# Minibinder variants against a STAS domain protein

The target is a STAS domain protein from Piscirickettsia salmonis.

Target sequence: MVMQQQCFDQAEHQAELAKSESTTGFALKGEISFKTVNGLWQQSLVLFADMSGEAGDDLQVDLAQVTLLDSAGLGLLVAWKKWAQARQLVVCYRAAPTSVKTLAVVNRVSLILAL

Starting binder sequence: SKRREKLEKEHDKIASEFFKLLGEHPELYFVEDTAVEAMLPFFNAKNDDDEEEALKNAKKKLKKVKKKVNQ

This is the structural model for those sequences.
């Protein structure tokens, strides 16, 4: 069987979680919404697995390339915070667009997310 | 698409109520795993039936948490 790249993630094609140049850095890109959070969560289970063995490390997630984030996306950010807490890790969100910060304030989770 | 629009609105409603609860009772974030447990089925949903079941279960959890914090 030839392993070919298949386009099977149409909704997920609008959103991406990618590892950055540092071992603790990641970037979240695109539409982070009801349509994409399940794919992003699955990606994070794989990508963040490398971090679970390093005590005291911060997990940096750059939000500069987020183009849209709704209440489901906000839930993803909260869920990542809880996931990290259970593993003695700290998730740090960086460079959040103004729209994301505003949504966090409106939904009363800006302190939890430290945006 | 009509079913998905309804599910999206219902998800939005539940998420908003949950965030309000966390904002009013931040201790729930640290001592209750209800936030993660409520969100995991939404993240793993592969179809509208999974999403609908996740919403039903999230409503039940939210109701239980509301009772605890109101005691």
């Amino acid at each position: 069987m030839v392993m070919q790249q298949q386009c099977f993630d149409q909704a997920e094609h609008q959103a991406e979680l990618a590892k950055s140049e540092s071992t603790t850095g990641f970037a979240l890109k695109g539409e982070i919404s009801f349509k994409t959070v399940n794919g992003l969560w699955q990606q994070s289970l794989v990508l963040f697995a490398d971090m679970s063995g390093e005590a005291g490390d911060d997990l940096q997630v750059d939000l500069a390339q987020v183009t849209l984030l709704d209440s489901a996306g906000l839930g993803l950010l909260v869920a990542w915070k809880k996931w990290a807490q259970a593993r003695q890790l700290v998730v740090c969100y960086r460079a959040a667009p103004t729209s994301v910060k505003t949504l966090a304030v409106v939904n009363r989770v800006s302190l939890i997310l430290a945006l | 698409s009509k079913r998905r629009e309804k599910l999206e609105k219902e998800h939005d409603k539940i998420a908003s109520e949950f965030f309000k609860l966390l904002g009013e009772h931040p201790e729930l974030y640290f001592v209750e795993d209800t936030a993660v447990e409520a969100m995991l089925p939404f993240f793993n949903a592969k179809n509208d039936d999974d999403e609908e079941e996740a919403l039903k279960n999230a409503k039940k959890k939210l109701k239980k948490v509301k009772k605890k914090v109101n005691q």

All structures and binding outcomes described here are computed predictions, and none has been measured in an experiment.

## 1. A45→G

Binder A45 lies in a loop, where its backbone forms a hydrogen bond with target N38. The glycine variant is predicted to bind more weakly, and the parent sequence stands. The variant cannot be placed reliably on the target. Glycine can make the same backbone bond, so the cost may come from added flexibility in the loop.

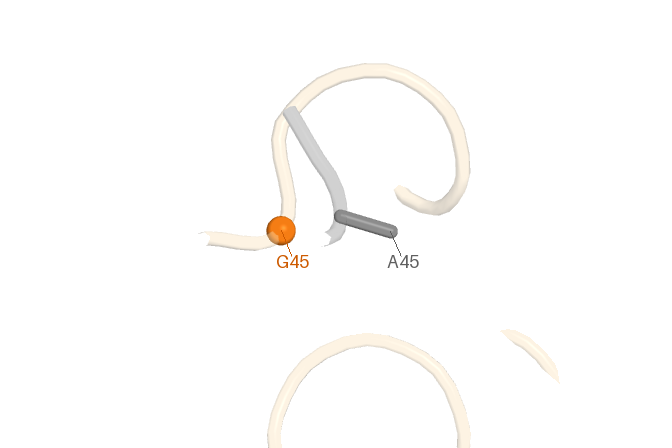
A45→G, with the old side chain in gray and the new residue in orange; target residues, blue in the close-ups, are too distant to be drawn here. The close-ups each come from a single predicted structure, whose polar contacts are dashed; a bond that most other predictions lack is treated as absent in the text.

## 2. N44→Y

In helix 2, binder N44 is hydrogen-bonded to target Q42. Tyrosine is predicted to be tolerated, with no clear gain, and is not retained. It rests against target W41 and Q42 and forms a hydrogen bond with W41, so one polar interaction probably stands in for another.

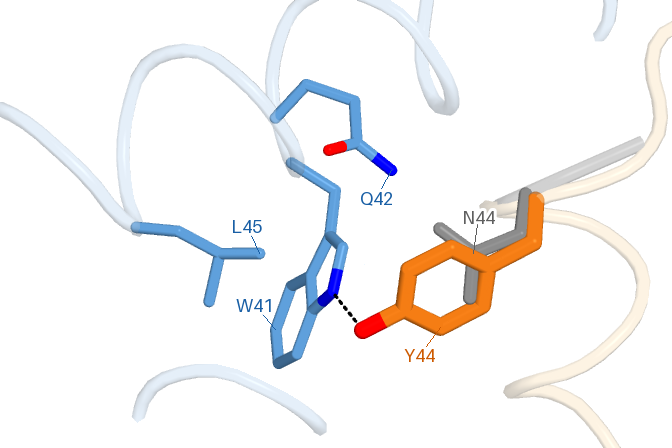
N44→Y beside target W41, Q42 and L45.

## 3. F19→K

Binder F19 projects from helix 1 onto target S71, L74, G75, N107 and V109. With lysine here, predicted affinity falls sharply, and the mutation is dropped. No dependable binding arrangement emerges. A flexible, charged chain is probably a poor substitute for a ring that covers the nonpolar surface around target L74, G75 and V109.

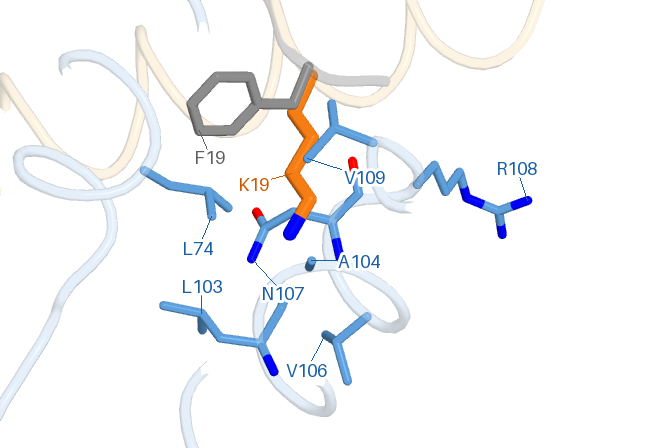
F19→K, superimposed on the parent pose, with target L74, L103, A104, V106, N107, R108 and V109.

## 4. E51→I

Binder E51, in helix 3, only grazes target F34. The isoleucine variant is predicted to bind more tightly and becomes the parent sequence. I51 settles against the F34 ring, which presumably favors a branched hydrocarbon over a carboxylate that needs to stay hydrated.

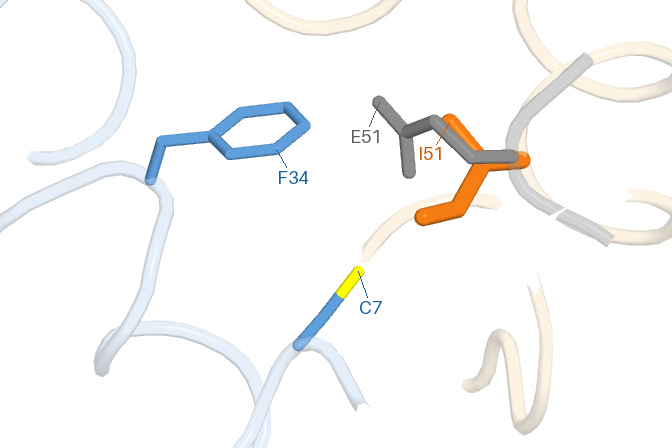
E51→I with target C7 and F34.

## 5. S16→F and F30→V

Binder S16, in helix 1, forms a hydrogen bond with target N107, while binder F30, in helix 2, brushes target Q85. Together the mutations are predicted to be advantageous, and both are carried forward.

F16 finds no consistent partner, and V30 lies at the edge of contact with target K82 and Q85. Elsewhere, binder H11 meets target S71, binder F43 meets target G75, and binder N44 gains a hydrogen bond to target W41. The helices may be seated better, but this variant alone cannot assign the benefit to either mutation.

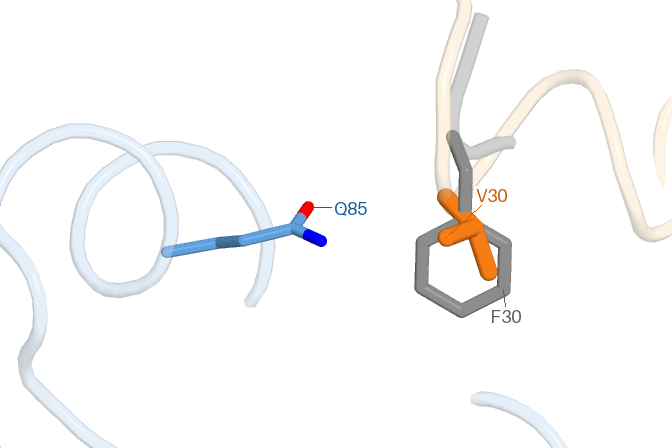
F30→V near target Q85.

## 6. V30→F

This mutation restores phenylalanine in place of binder V30, which lightly touches target K82 and Q85, and leaves binder F16 intact. Predicted affinity falls, so valine stays. The restored ring lies against Q85, showing that closer contact need not help. The reversal isolates a benefit from valine, perhaps because a compact side chain is easier to accommodate here.

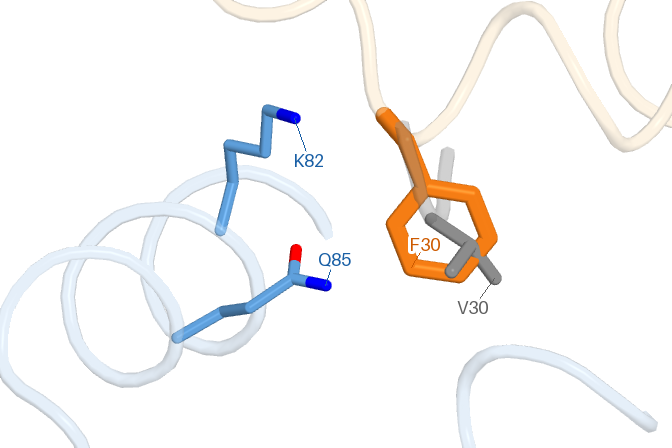
V30→F with target K82 and Q85.

## 7. A15→S

Binder A15, in helix 1, makes glancing contact with target S71. The serine variant is a poorer predicted binder and is set aside. S15 touches S71 just as lightly, but binder H11 loses that residue and binder N44 loses its bond to target W41. An unpartnered hydroxyl, or serine's weaker preference for a helix, could be responsible.

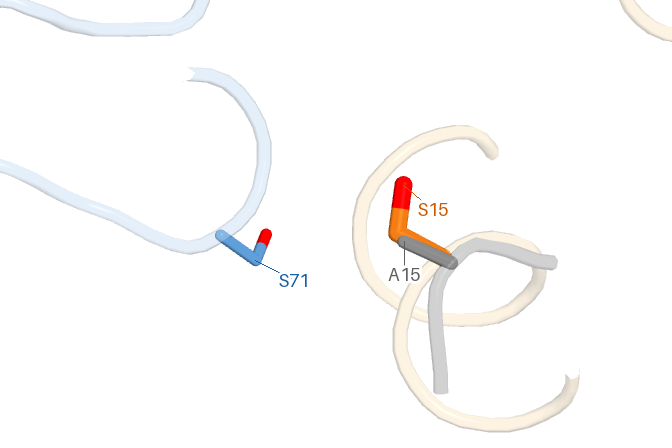
A15→S next to target S71.

## 8. F19→I and I51→T

Binder F19 covers the patch around target L74, G75 and V109, and binder I51 now contacts target F8 as well as F34. With both replaced, the modelled interface deteriorates greatly, and neither mutation is kept. I19 reaches only target L74 and N107, while T51 has no lasting contact. Reduced nonpolar burial at both sites is the likely cause, although their shares cannot be separated.

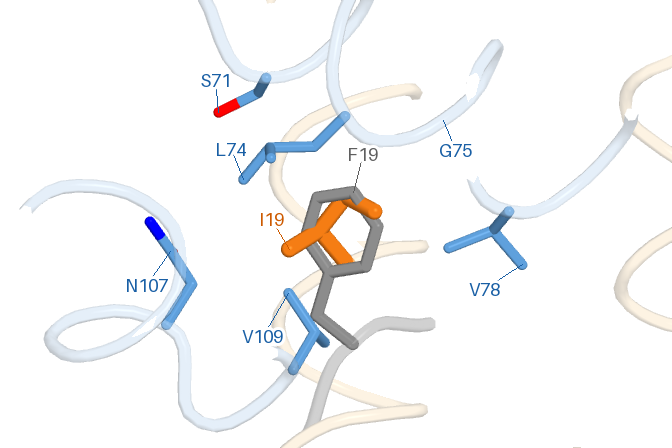
F19→I among target S71, L74, G75, V78, N107 and V109.

## 9. F16→K

In the parent sequence, F16 of helix 1 has no persistent contact with the target. Lysine leaves predicted affinity essentially unchanged, and F16 remains. K16 leans on target S71 and binder V36 gains target V78 and A79, while other contacts lapse, including that of binder F43 with target G75. An aromatic ring appears unnecessary at position 16.

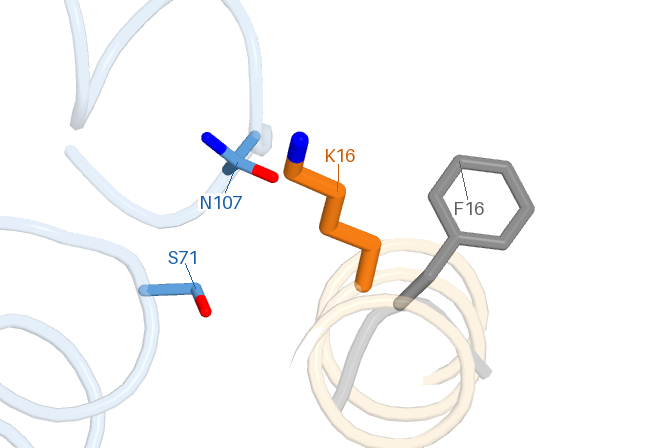
F16→K with target S71 and N107.

## 10. L40→V

Binder L40, in helix 2, sits against target W41. Shortening it to valine is predicted to be damaging, and leucine is retained. V40 still meets W41, but the losses elsewhere include a backbone hydrogen bond from binder F42 to target N38. Valine's shorter reach and β-branching may disturb how this end of the helix sits.

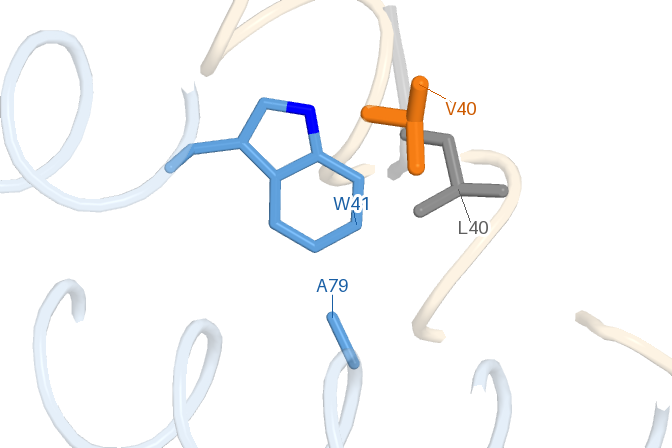
L40→V beside target W41 and A79.

## 11. F19→E

Glutamate replaces the binder's F19 ring, which spans target S71, L74, G75, N107 and V109. The variant is predicted to bind far more weakly and is discarded. The binder adopts a different pose, in which E19 contacts target R108 and L111 and forms a salt bridge with R108. That ion pair apparently cannot repay the loss of the aromatic anchor.

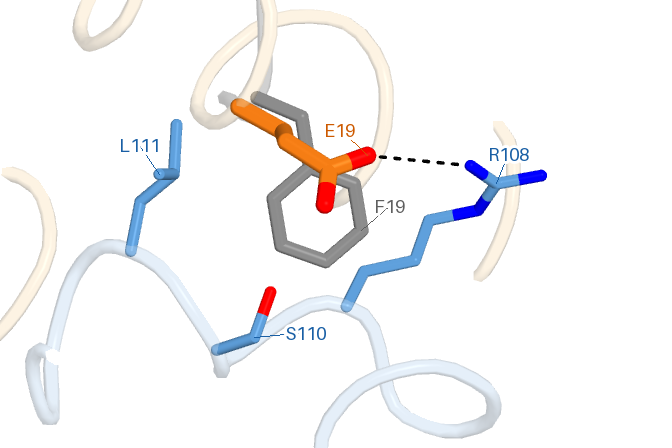
F19→E with target R108, S110 and L111, the parent binder superimposed on the variant's pose.

## 12. N44→M

Binder N44 now forms hydrogen bonds with both target W41 and Q42. Methionine is predicted to be severely damaging, leaving the parent sequence as it is. M44 only skims target N38, W41 and Q42. Since the larger tyrosine is tolerated in variant 2 and keeps a hydrogen bond, the missing polar interaction is a likelier explanation than size.

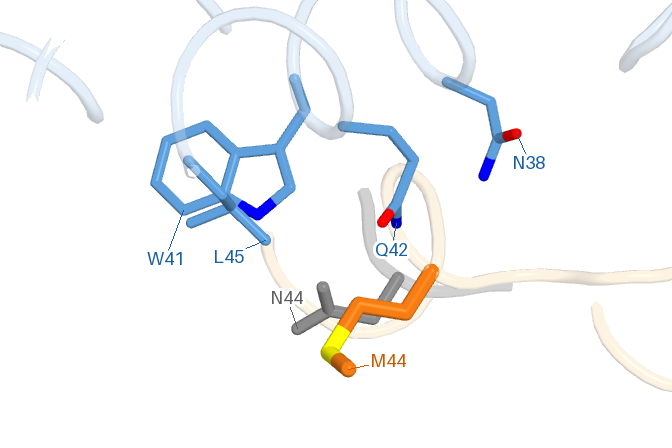
N44→M with target N38, W41, Q42 and L45.

## 13. F19→Q

This mutation puts a neutral amide where binder F19 lies across target L74, G75 and their neighbors. Predicted affinity falls steeply, and phenylalanine stays. Q19 keeps only target N107 and V109, and farther away binder I51 parts from target F34. Charge alone therefore seems not to explain the results at position 19, where every replacement lacks the broad nonpolar face of the ring.

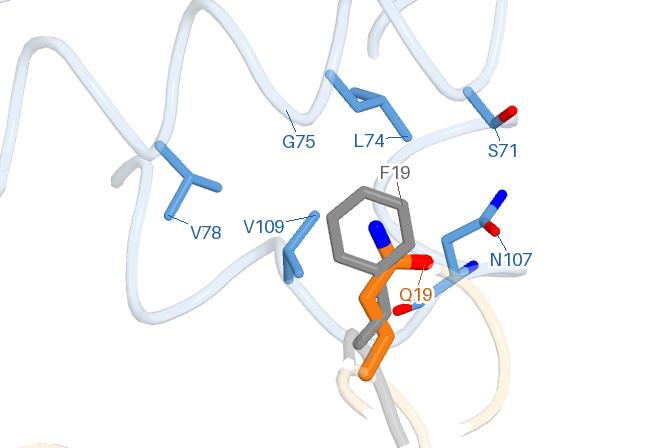
F19→Q among target S71, L74, G75, V78, N107 and V109.

## 14. L7→W and K46→Y

Binder L7, in helix 1, has marginal contact with target F34, as does the binder's loop residue K46 with target C7 and F8. The double variant is a much poorer predicted binder and is not carried forward. Its position on the target is too uncertain for contacts to explain the result. Either ring might crowd the interface or disturb the binder's fold.

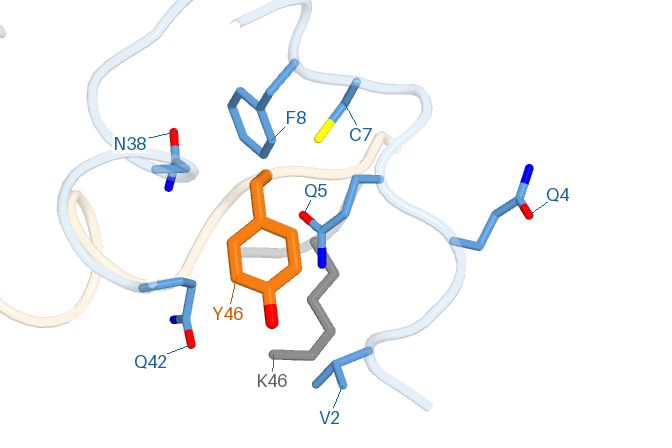
K46→Y, superimposed on the parent pose, with target V2, Q4, Q5, C7, F8, N38 and Q42.

## 15. V30→L

Leucine lengthens binder V30, which lies just within reach of target K82 and Q85. The modelled interface deteriorates, and V30 is kept. L30 touches the same residues no more firmly, while binder H11 loses target S71 and binder D12 approaches the like charge of target D70. Taken with the phenylalanine result, this suggests that larger side chains here shift the binder unfavorably.

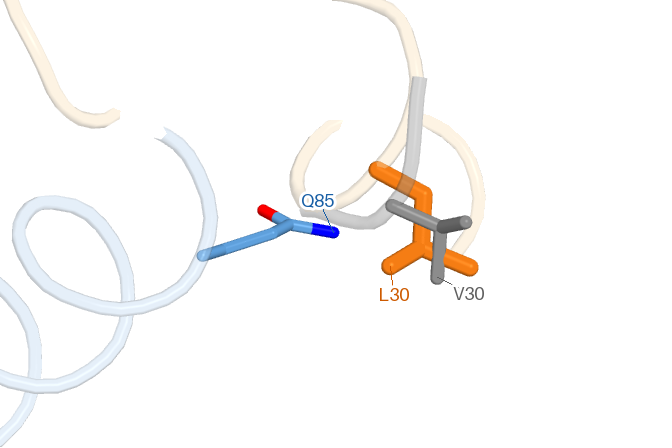
V30→L near target Q85.

## 16. V36→Y and A45→M

Binder V36, in helix 2, contacts target K82, and the backbone of binder A45 bonds to target N38. The pair of mutations is predicted to be highly damaging, and both are dropped. Y36 spreads over target W41, A79 and K82, but M45 loses the hydrogen bond and scarcely meets N38. The tyrosine may prop the helix away, or the methionine may distort the loop; this variant cannot distinguish the two.

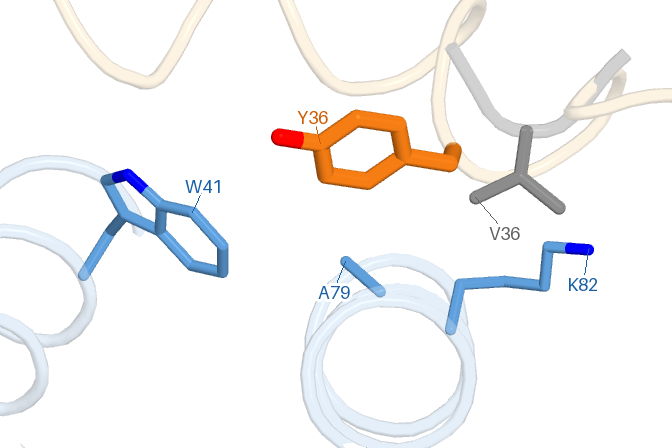
V36→Y with target W41, A79 and K82.

## 17. D33→Q

Binder D33, in helix 2, forms a salt bridge with target K82. Predicted affinity holds about level with glutamine, and the parent sequence is unchanged. Q33 has no stable partner, but binder E32 now pairs with K82. The neighboring acid probably compensates, so the charge may matter more than which residue supplies it.

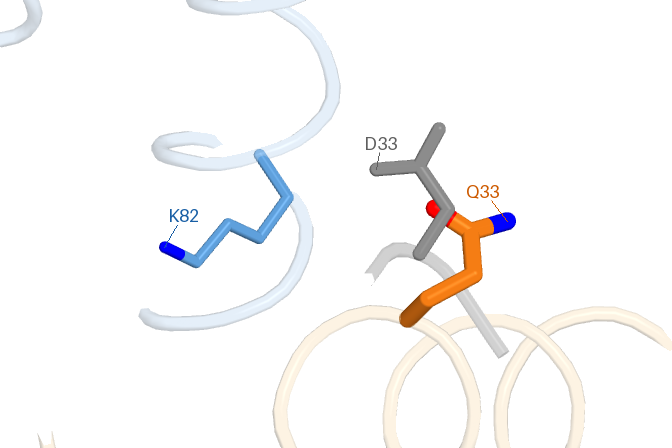
D33→Q beside target K82.

## 18. Y29→E

Binder Y29, in helix 2, lies against target K81 and I112. It forms a hydrogen bond to the backbone of K81, and its own backbone bonds to target K82. With glutamate, predicted affinity rises, and the mutation is kept.

E29 makes a salt bridge with target K82, and binder E32 makes another with target K81. Binder K20 gains contact with target R108 and binder L22 with target V78, although binder R4 and H11 give up some contacts. Matching the target's adjacent lysines with acids plausibly outweighs the loss of the ring.

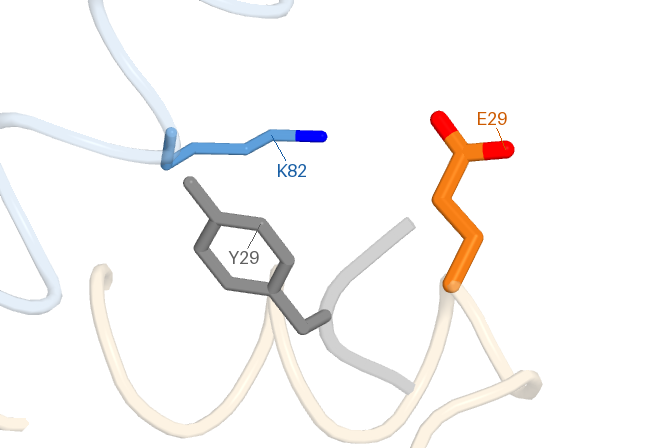
Y29→E with target K82, the parent binder superimposed on the variant's pose.

## The resulting design

Variant 18 is the best of the series. It carries S16→F, Y29→E, F30→V and E51→I, is predicted to bind far more tightly than the starting binder, and has a confidently modelled interface.

Final sequence: SKRREKLEKEHDKIAFEFFKLLGEHPELEVVEDTAVEAMLPFFNAKNDDDIEEALKNAKKKLKKVKKKVNQ

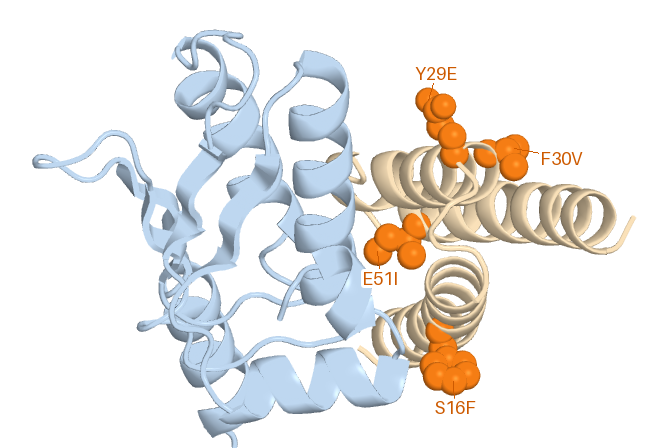
The whole final complex, with the target in pale blue, the binder in pale orange and the side chains that differ from the start as orange spheres.

## What this target wants from a binder

The predictions favor an aromatic anchor at binder position 19, covering target S71, L74, G75, N107 and V109. Lysine, glutamate and glutamine each carry a large predicted cost, as does isoleucine in combination with I51→T. Binder F43 covers the adjoining surface at target V37, W41, G75, L76 and A79, though no variant tests it. Around this core, the predictions prefer leucine to valine at binder position 40, against target W41, and isoleucine to glutamate at position 51, against target F34.

Among polar features, they favor a hydrogen-bonding side chain at binder position 44, facing target W41 and Q42, and a cluster of acids facing target K81 and K82. Binder E29, E32 and D33 supply that charge, with D33 replaceable in the one setting tested. Binder position 16 accepts either phenylalanine or lysine.

The predictions also favor keeping binder A15, V30 and A45, all small and nonpolar. They argue against serine at 15, leucine or phenylalanine at 30, methionine at 44 and glycine at 45. Both double variants that enlarge two side chains at once, at binder positions 7 and 46 or 36 and 45, are much poorer predicted binders, so added bulk is no substitute for matching the local shape and polarity.